Q: What surface does this binder cover? The target is an XRE family transcriptional regulator from Labedella: MGHLEQSWSEAVAATIRAELARRRIRAGTLASVLGLGRTATYDRVNGVVPFDTSELLLVAEHLGMSVEDLVRDAGGRAR

The starting design is a 66-residue minibinder: QEEEELRTWAEAERMSVIELFGRAVLAIRAGDPRARVYIDAFREFHPGDPRFYRRLQRLYRRVAAR

Co-folded model of the target and the binder:
């Protein structure tokens, strides 16, 4: 049952990576969406640093998903 | 049950904002009675994230209307 934030954070990142891959979007293109540098962007996409709530809303909007659907999909991975 | 609600509230207090949001979403969609506790806890523990709270409320109303 460990610390749930890291588990959910990793599952959220994995869900975003899967969506990017399905759509053939390079993770680096999220830098402009998030207003971050390349390293900071990859840290979030790779699950090293959790997305904050504002960043998650921006990514969800970019992917054409609601944030609630994104975390629902992540919940399937975190279970 | 009141005991389950108190336990759920205590657990929610320890969750990150993203975990609590995710568990609230799952509970709402499942019709889980804990959903109300998670929604109330989100407002209490994460007042700086009103857009997430409003999404929980909207989702809750939509599911309840079915």
């Amino acid at each position: 049952m460990g610390h749930l934030e890291q588990s959910w954070s990793e599952a959220v990142a994995a869900t975003i990576r899967a969506e990017l891959a399905r759509r053939r979007i390079r993770a680096g293109t999220l830098a402009s969406v998030l207003g971050l540098g390349r390293t900071a962007t990859y840290d979030r996409v790779n699950g090293v640093v959790p997305f904050d709530t504002s960043e998650l809303l921006l990514v969800a909007e970019h992917l054409g998903m609601s944030v609630e659907d994104l975390v629902r999909d992540a919940g399937g991975r975190a279970r | 049950q009141e005991e389950e609600e108190l336990r759920t509230w205590a657990e929610a207090e320890r969750m990150s904002v993203i975990e609590l949001f995710g568990r609230a979403v799952l509970a709402i969609r499942a019709g889980d009675p804990r959903a109300r506790v998670y929604i109330d806890a989100f407002r209490e523990f994460h007042p700086g994230d009103p857009r997430f709270y409003r999404r929980l409320q909207r989702l809750y109303r939509r599911v309840a209307a079915r």

A: It covers a mostly helical surface, where the target's Trp8, Leu56, Leu57, Val67 and Val71 offer nonpolar contacts alongside polar Thr53 and charged Glu68, Asp69 and Arg72. The structures are computer models and the binding effects are predicted from them, so neither is measured.

Q: The binder's Phe52, in helix 4, rests against the target's Thr53, Leu56, Leu57 and Val67. Would Phe52Trp be worth keeping?

A: No, predicted binding declines sharply. The variant finds no reliable placement on the target, perhaps because the larger indole does not fit where the phenyl ring sits.

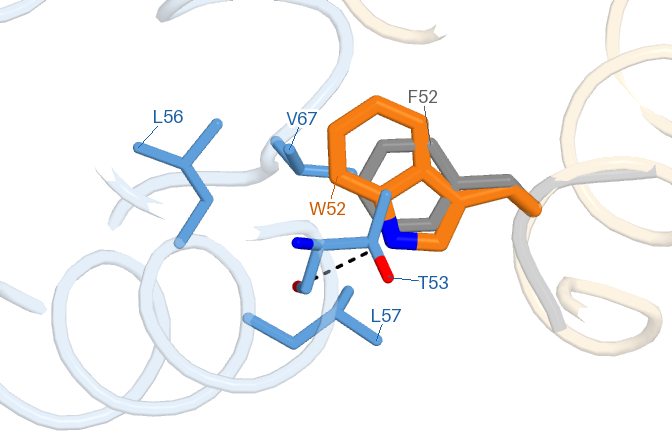
Phe52Trp beside target Thr53, Leu56, Leu57 and Val67, with the old side chain gray, the new one orange and target residues blue. Throughout, dashed lines are the polar contacts of just the one model drawn; the description keeps to bonds found in a majority of the models.

Q: In binder helix 2, Glu19 touches the target's Leu4 and Trp8, and Leu26 touches its Trp8 and Arg72. Is binding lost with Glu19Arg/Leu26Ala?

A: Yes, predicted binding falls steeply, and no dependable model of the complex emerges. Both substitutions could disturb packing around Trp8, but their effects cannot be separated.

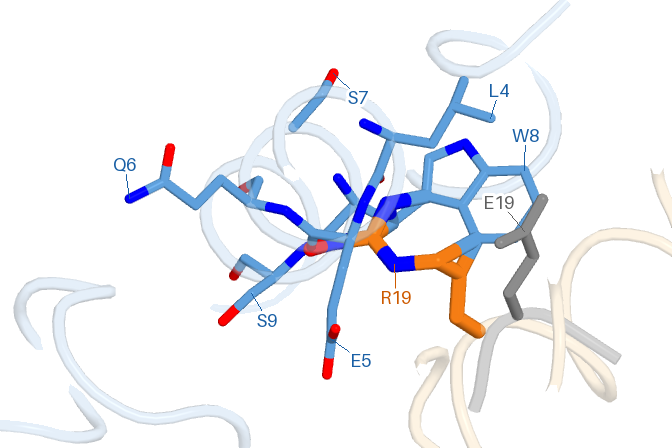
Glu19Arg with the target stretch from Leu4 to Ser9.

Q: At those same positions, what is the expected affinity change for Glu19Asn/Leu26Asp?

A: A large decrease, again without a trustworthy placement. Aspartate would put a charge where leucine covers an aromatic ring, which is plausibly costly, though the shorter residue at 19 may contribute.

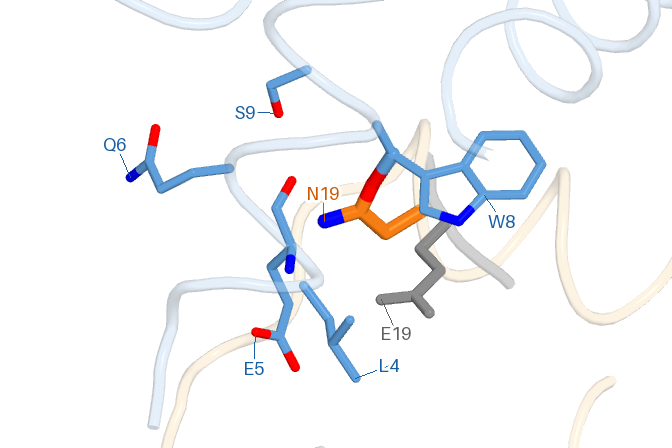
Glu19Asn near target Leu4, Glu5 and Trp8.

Q: The binder's Leu20, in helix 2, has no steady target contact, while Arg51, in helix 4, lies against target Leu57. Is Leu20Val/Arg51Glu worth adopting?

A: Yes, predicted binding improves, and this becomes the incumbent, the design that further substitutions build on. Val20 makes no steady contact and Glu51 still meets Leu57, so the contacts do not explain the gain.

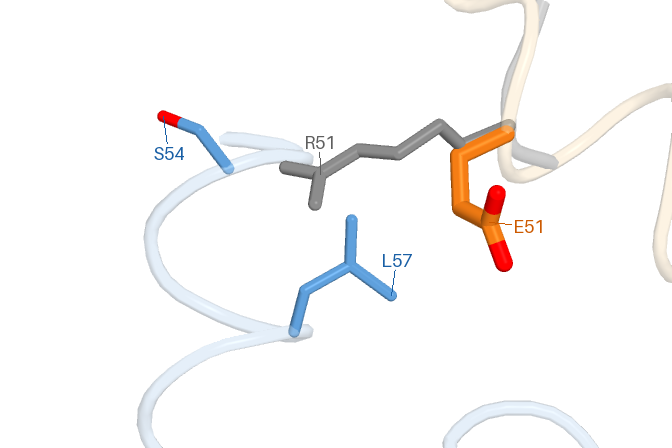
Arg51Glu beside target Ser54 and Leu57.

Q: Asp49, in a binder loop, touches target Thr53 and hydrogen-bonds to it. Is binding lost with Asp49Gly?

A: Yes, modelled binding is far weaker. Glycine keeps neither contact, which probably accounts for the decline, and it may also loosen the loop.

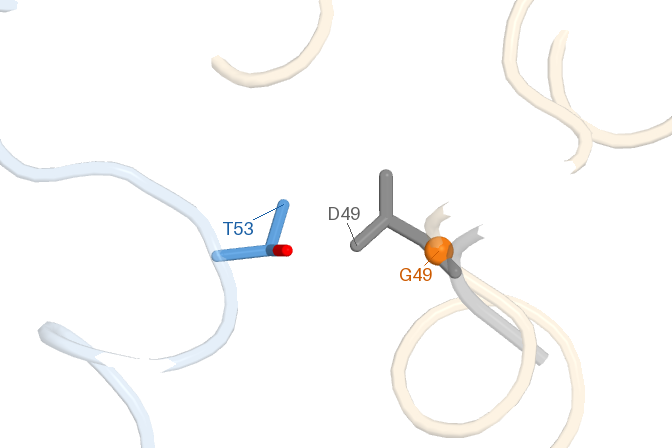
Asp49Gly beside target Thr53.

Q: Neither Leu6, in binder helix 1, nor Val20 contacts the target consistently. What affinity change is expected for Leu6Arg/Val20Leu?

A: An increase, making this the incumbent, with leucine back at 20. Neither new residue engages the target steadily, but binder Ile18 gains contact with target Thr53, and binder Val25 with target Val71. That suggests an indirect effect on how helix 2 sits.

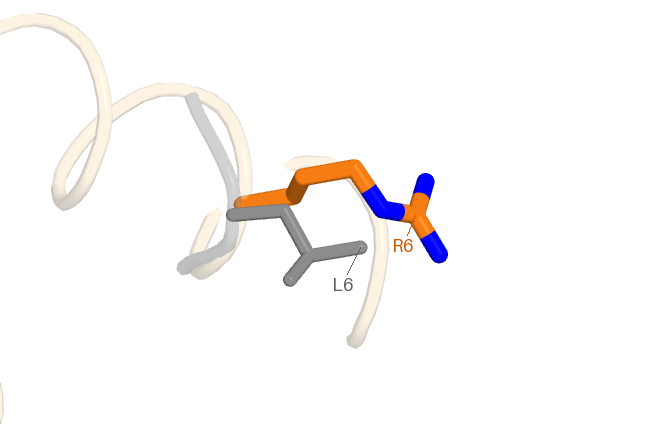
Leu6Arg, with no target residue near enough to draw.

Q: In binder helix 2, Phe21 nestles against the target's Val67, Glu68 and Val71. Binder Arg29 forms a salt bridge with target Asp69 and touches the similarly charged Arg72. Would Phe21Trp/Arg29Lys be worth keeping?

A: No, predicted binding drops greatly, with no convincing bound arrangement. Lysine preserves the charge, so crowding by tryptophan is a plausible cause, but the pair does not isolate it.

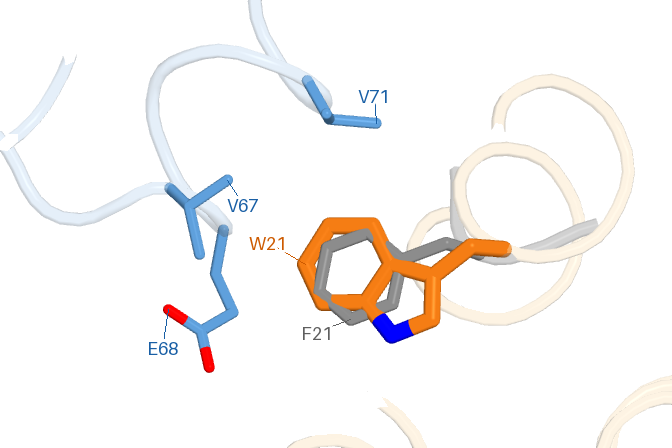
Phe21Trp among target Val67, Glu68 and Val71.

Q: Is binding lost with Phe21Tyr alone, which only adds a hydroxyl to that ring?

A: Yes, the predicted loss is large. Tyrosine keeps all three neighbours and even adds a hydrogen bond to target Glu68, so lost contacts are not the explanation. Partly burying the hydroxyl may cost more than the new bond repays.

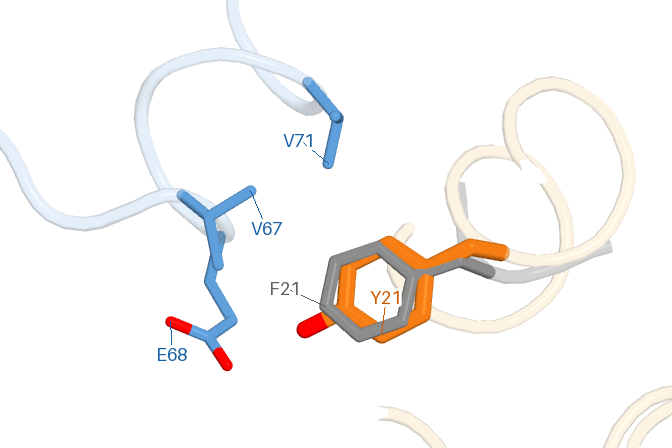
Phe21Tyr among target Val67, Glu68 and Val71.

Q: Returning to binder Arg29, next to the target's Asp69 and Arg72, what is the expected affinity change for Arg29Tyr?

A: An increase, and the variant becomes the incumbent. Tyrosine gives up the salt bridge but still lies against Arg72. Replacing a repelling positive charge with a neutral ring, a good partner for arginine, probably outweighs that loss.

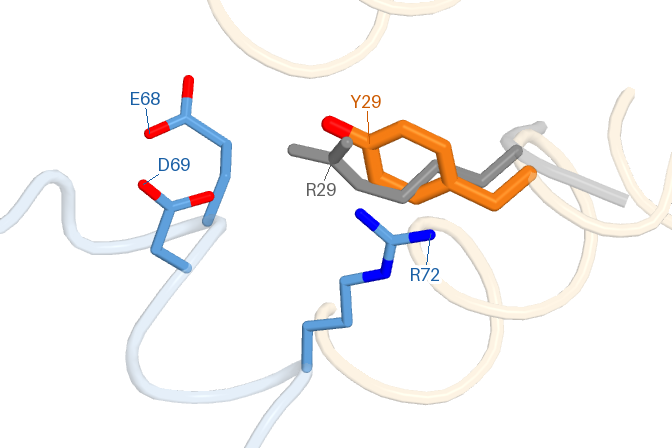
Arg29Tyr near target Glu68, Asp69 and Arg72.

Q: The binder's Ile18, in helix 2, touches target Thr53 and Leu56, while Val37, in helix 3, has no regular target partner. Is Ile18Ser/Val37Ala worth adopting?

A: No, computed binding is much poorer. Ser18 hydrogen-bonds to the backbone of target Phe51 but loses isoleucine's packing. That looks like a poor trade, although Val37Ala could also weaken the binder's fold.

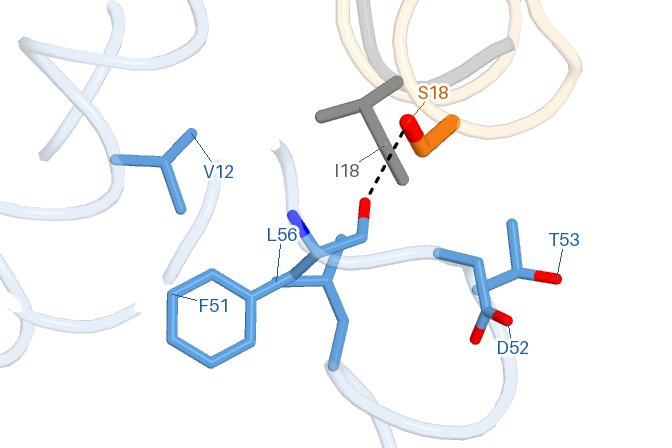
Ile18Ser with target Val12, Phe51, Asp52, Thr53 and Leu56.

Q: In the incumbent, loop residue Ser16 has no steady target contact, and Arg23, in helix 2, leans on target Trp8. Is binding lost with Ser16Tyr/Arg23Ile?

A: Yes, predicted binding declines. Tyr16 reaches target Pro50 and hydrogen-bonds to the Phe51 backbone, but Ile23 only grazes Trp8. The added contacts may fail to make up for reduced cover of that ring.

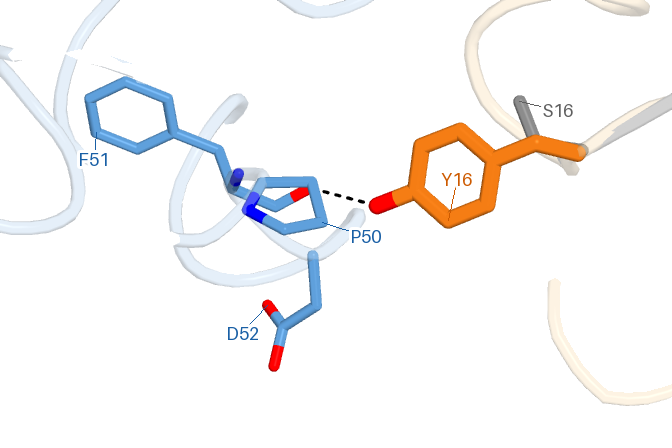
Ser16Tyr beside target Pro50, Phe51 and Asp52.

Q: The binder's Ile18 and Asp49 both meet target Thr53, and Ile18 also meets Leu56. What affinity change is expected for Ile18Ala/Asp49Leu?

A: A large decrease, with no reliable placement. Alanine offers less nonpolar surface, and leucine's side chain cannot hydrogen-bond, so either or both could be responsible.

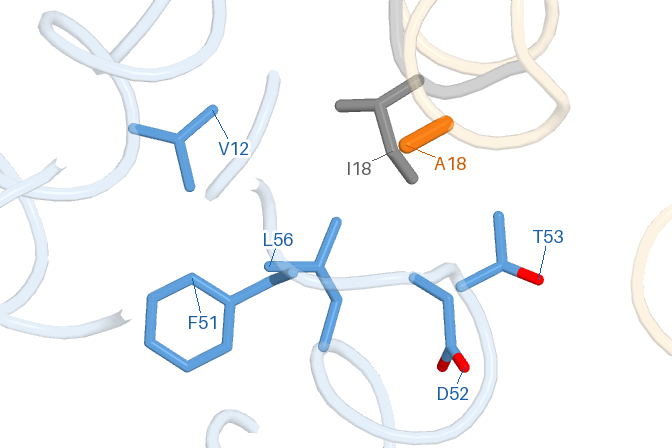
Ile18Ala with target Val12, Phe51, Asp52, Thr53 and Leu56.

Q: Binder Glu19 now touches target Trp8 and sits near the like-charged Glu5, while binder Phe52 covers target Thr53, Leu57 and Val67. Would Glu19Asn/Phe52Leu be worth keeping?

A: No, predicted binding worsens greatly. Asn19 touches and hydrogen-bonds to Trp8, Leu52 keeps the same partners, and binder Arg55 gains contact with Leu57. These contacts leave the decline unexplained, though leucine may fill the space less well than phenylalanine.

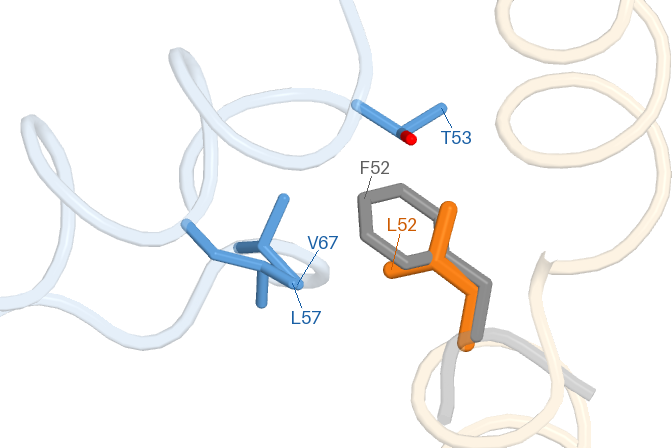
Phe52Leu against target Thr53, Leu57 and Val67.

Q: In binder helix 2, Gly22 just brushes the target's Trp8 and Val71, and Val25 contacts its Glu68 and Val71. Is binding lost with Gly22Met/Val25Leu?

A: Yes, modelled binding falls a long way. Met22 reaches target Trp8, Val12 and Val71, and Leu25 keeps valine's partners. However, binder Phe21 loses target Glu68, and binder Leu26 loses target Arg72, suggesting that the extra bulk displaces the helix.

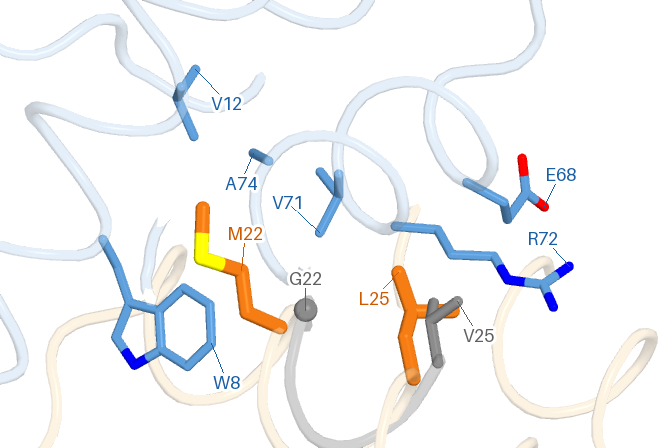
Gly22Met/Val25Leu near target Trp8, Val12, Glu68, Val71 and Arg72.

Q: Binder Asp49 hydrogen-bonds to target Thr53, while Arg55, in helix 4, touches target Val67 and forms a salt bridge with Glu68. What is the expected affinity change for Asp49Glu/Arg55Ala?

A: A large decrease. Glu49 preserves the Thr53 contacts, but Ala55 scarcely reaches Glu68. Losing arginine's salt bridge and packing is a likely reason, though the longer residue at 49 may also strain the loop.

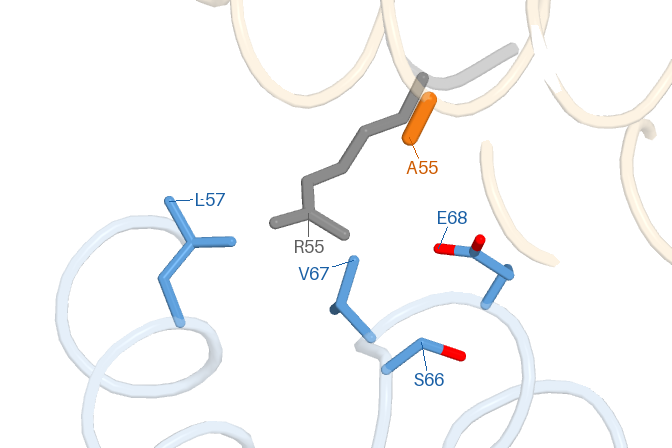
Arg55Ala near target Leu57, Ser66, Val67 and Glu68.

Q: Binder Leu20 still has no consistent target contact. Would Leu20Val alone be worth keeping?

A: Not especially; predicted binding barely changes, and the incumbent stays. Valine makes no steady contact either. This hints that Arg51Glu and Leu6Arg drive the gains in their respective pairs, although those have different sequence backgrounds.

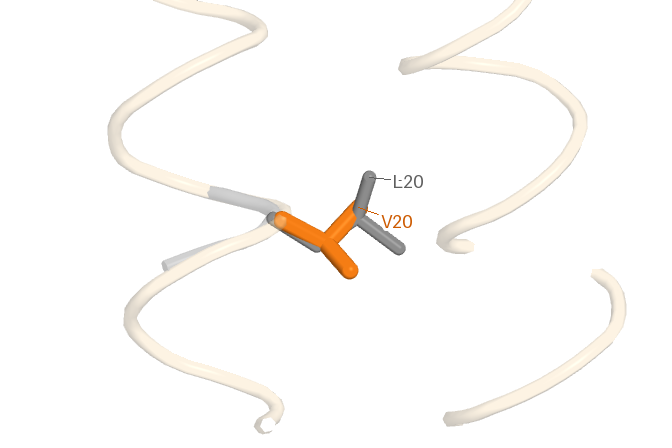
Leu20Val, with no target residue within drawing range.

Q: Which design comes out best overall?

A: The incumbent carrying Leu6Arg/Arg29Tyr/Arg51Glu, which has a confidently modelled interface and far better predicted binding than the start: QEEEERRTWAEAERMSVIELFGRAVLAIYAGDPRARVYIDAFREFHPGDPEFYRRLQRLYRRVAAR

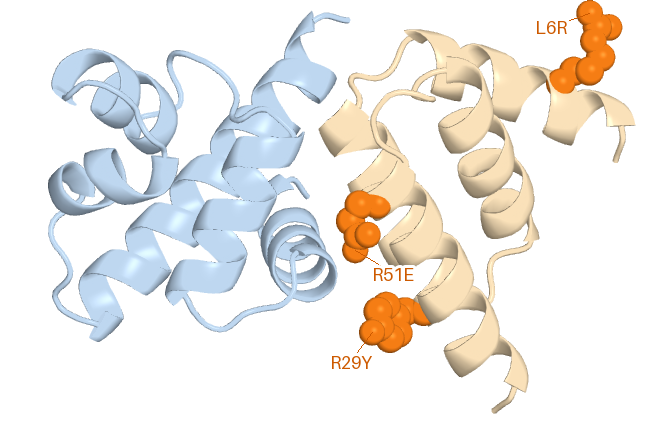
The whole final complex, with the target pale blue, the binder pale orange and the Leu6Arg, Arg29Tyr and Arg51Glu side chains as orange spheres.

Q: What does this target want from a binder?

A: The predictions favor closely fitted nonpolar side chains on helices 2 and 4: Ile18 against target Thr53 and Leu56, Phe21 and Val25 around target Val71, and Phe52 over target Leu57 and Val67. They also favor keeping target Trp8 covered, as the binder's Glu19, Arg23 and Leu26 do.

Around that core, the preferred design has Asp49 hydrogen-bonded to target Thr53, Arg55 paired with target Glu68, and a neutral aromatic at 29 beside target Arg72. Binder Arg6 and Glu51 are worth retaining, though their roles are unclear.

The predictions argue against tryptophan at 52, tyrosine at 21 and glycine at 49. With less certainty, because the substitutions come in pairs, they also discourage shrinking 18, 26 or 55 and enlarging 22 and 25 together. An added hydrogen bond is no assurance of better predicted binding here, where the fit of the existing packing appears to matter more.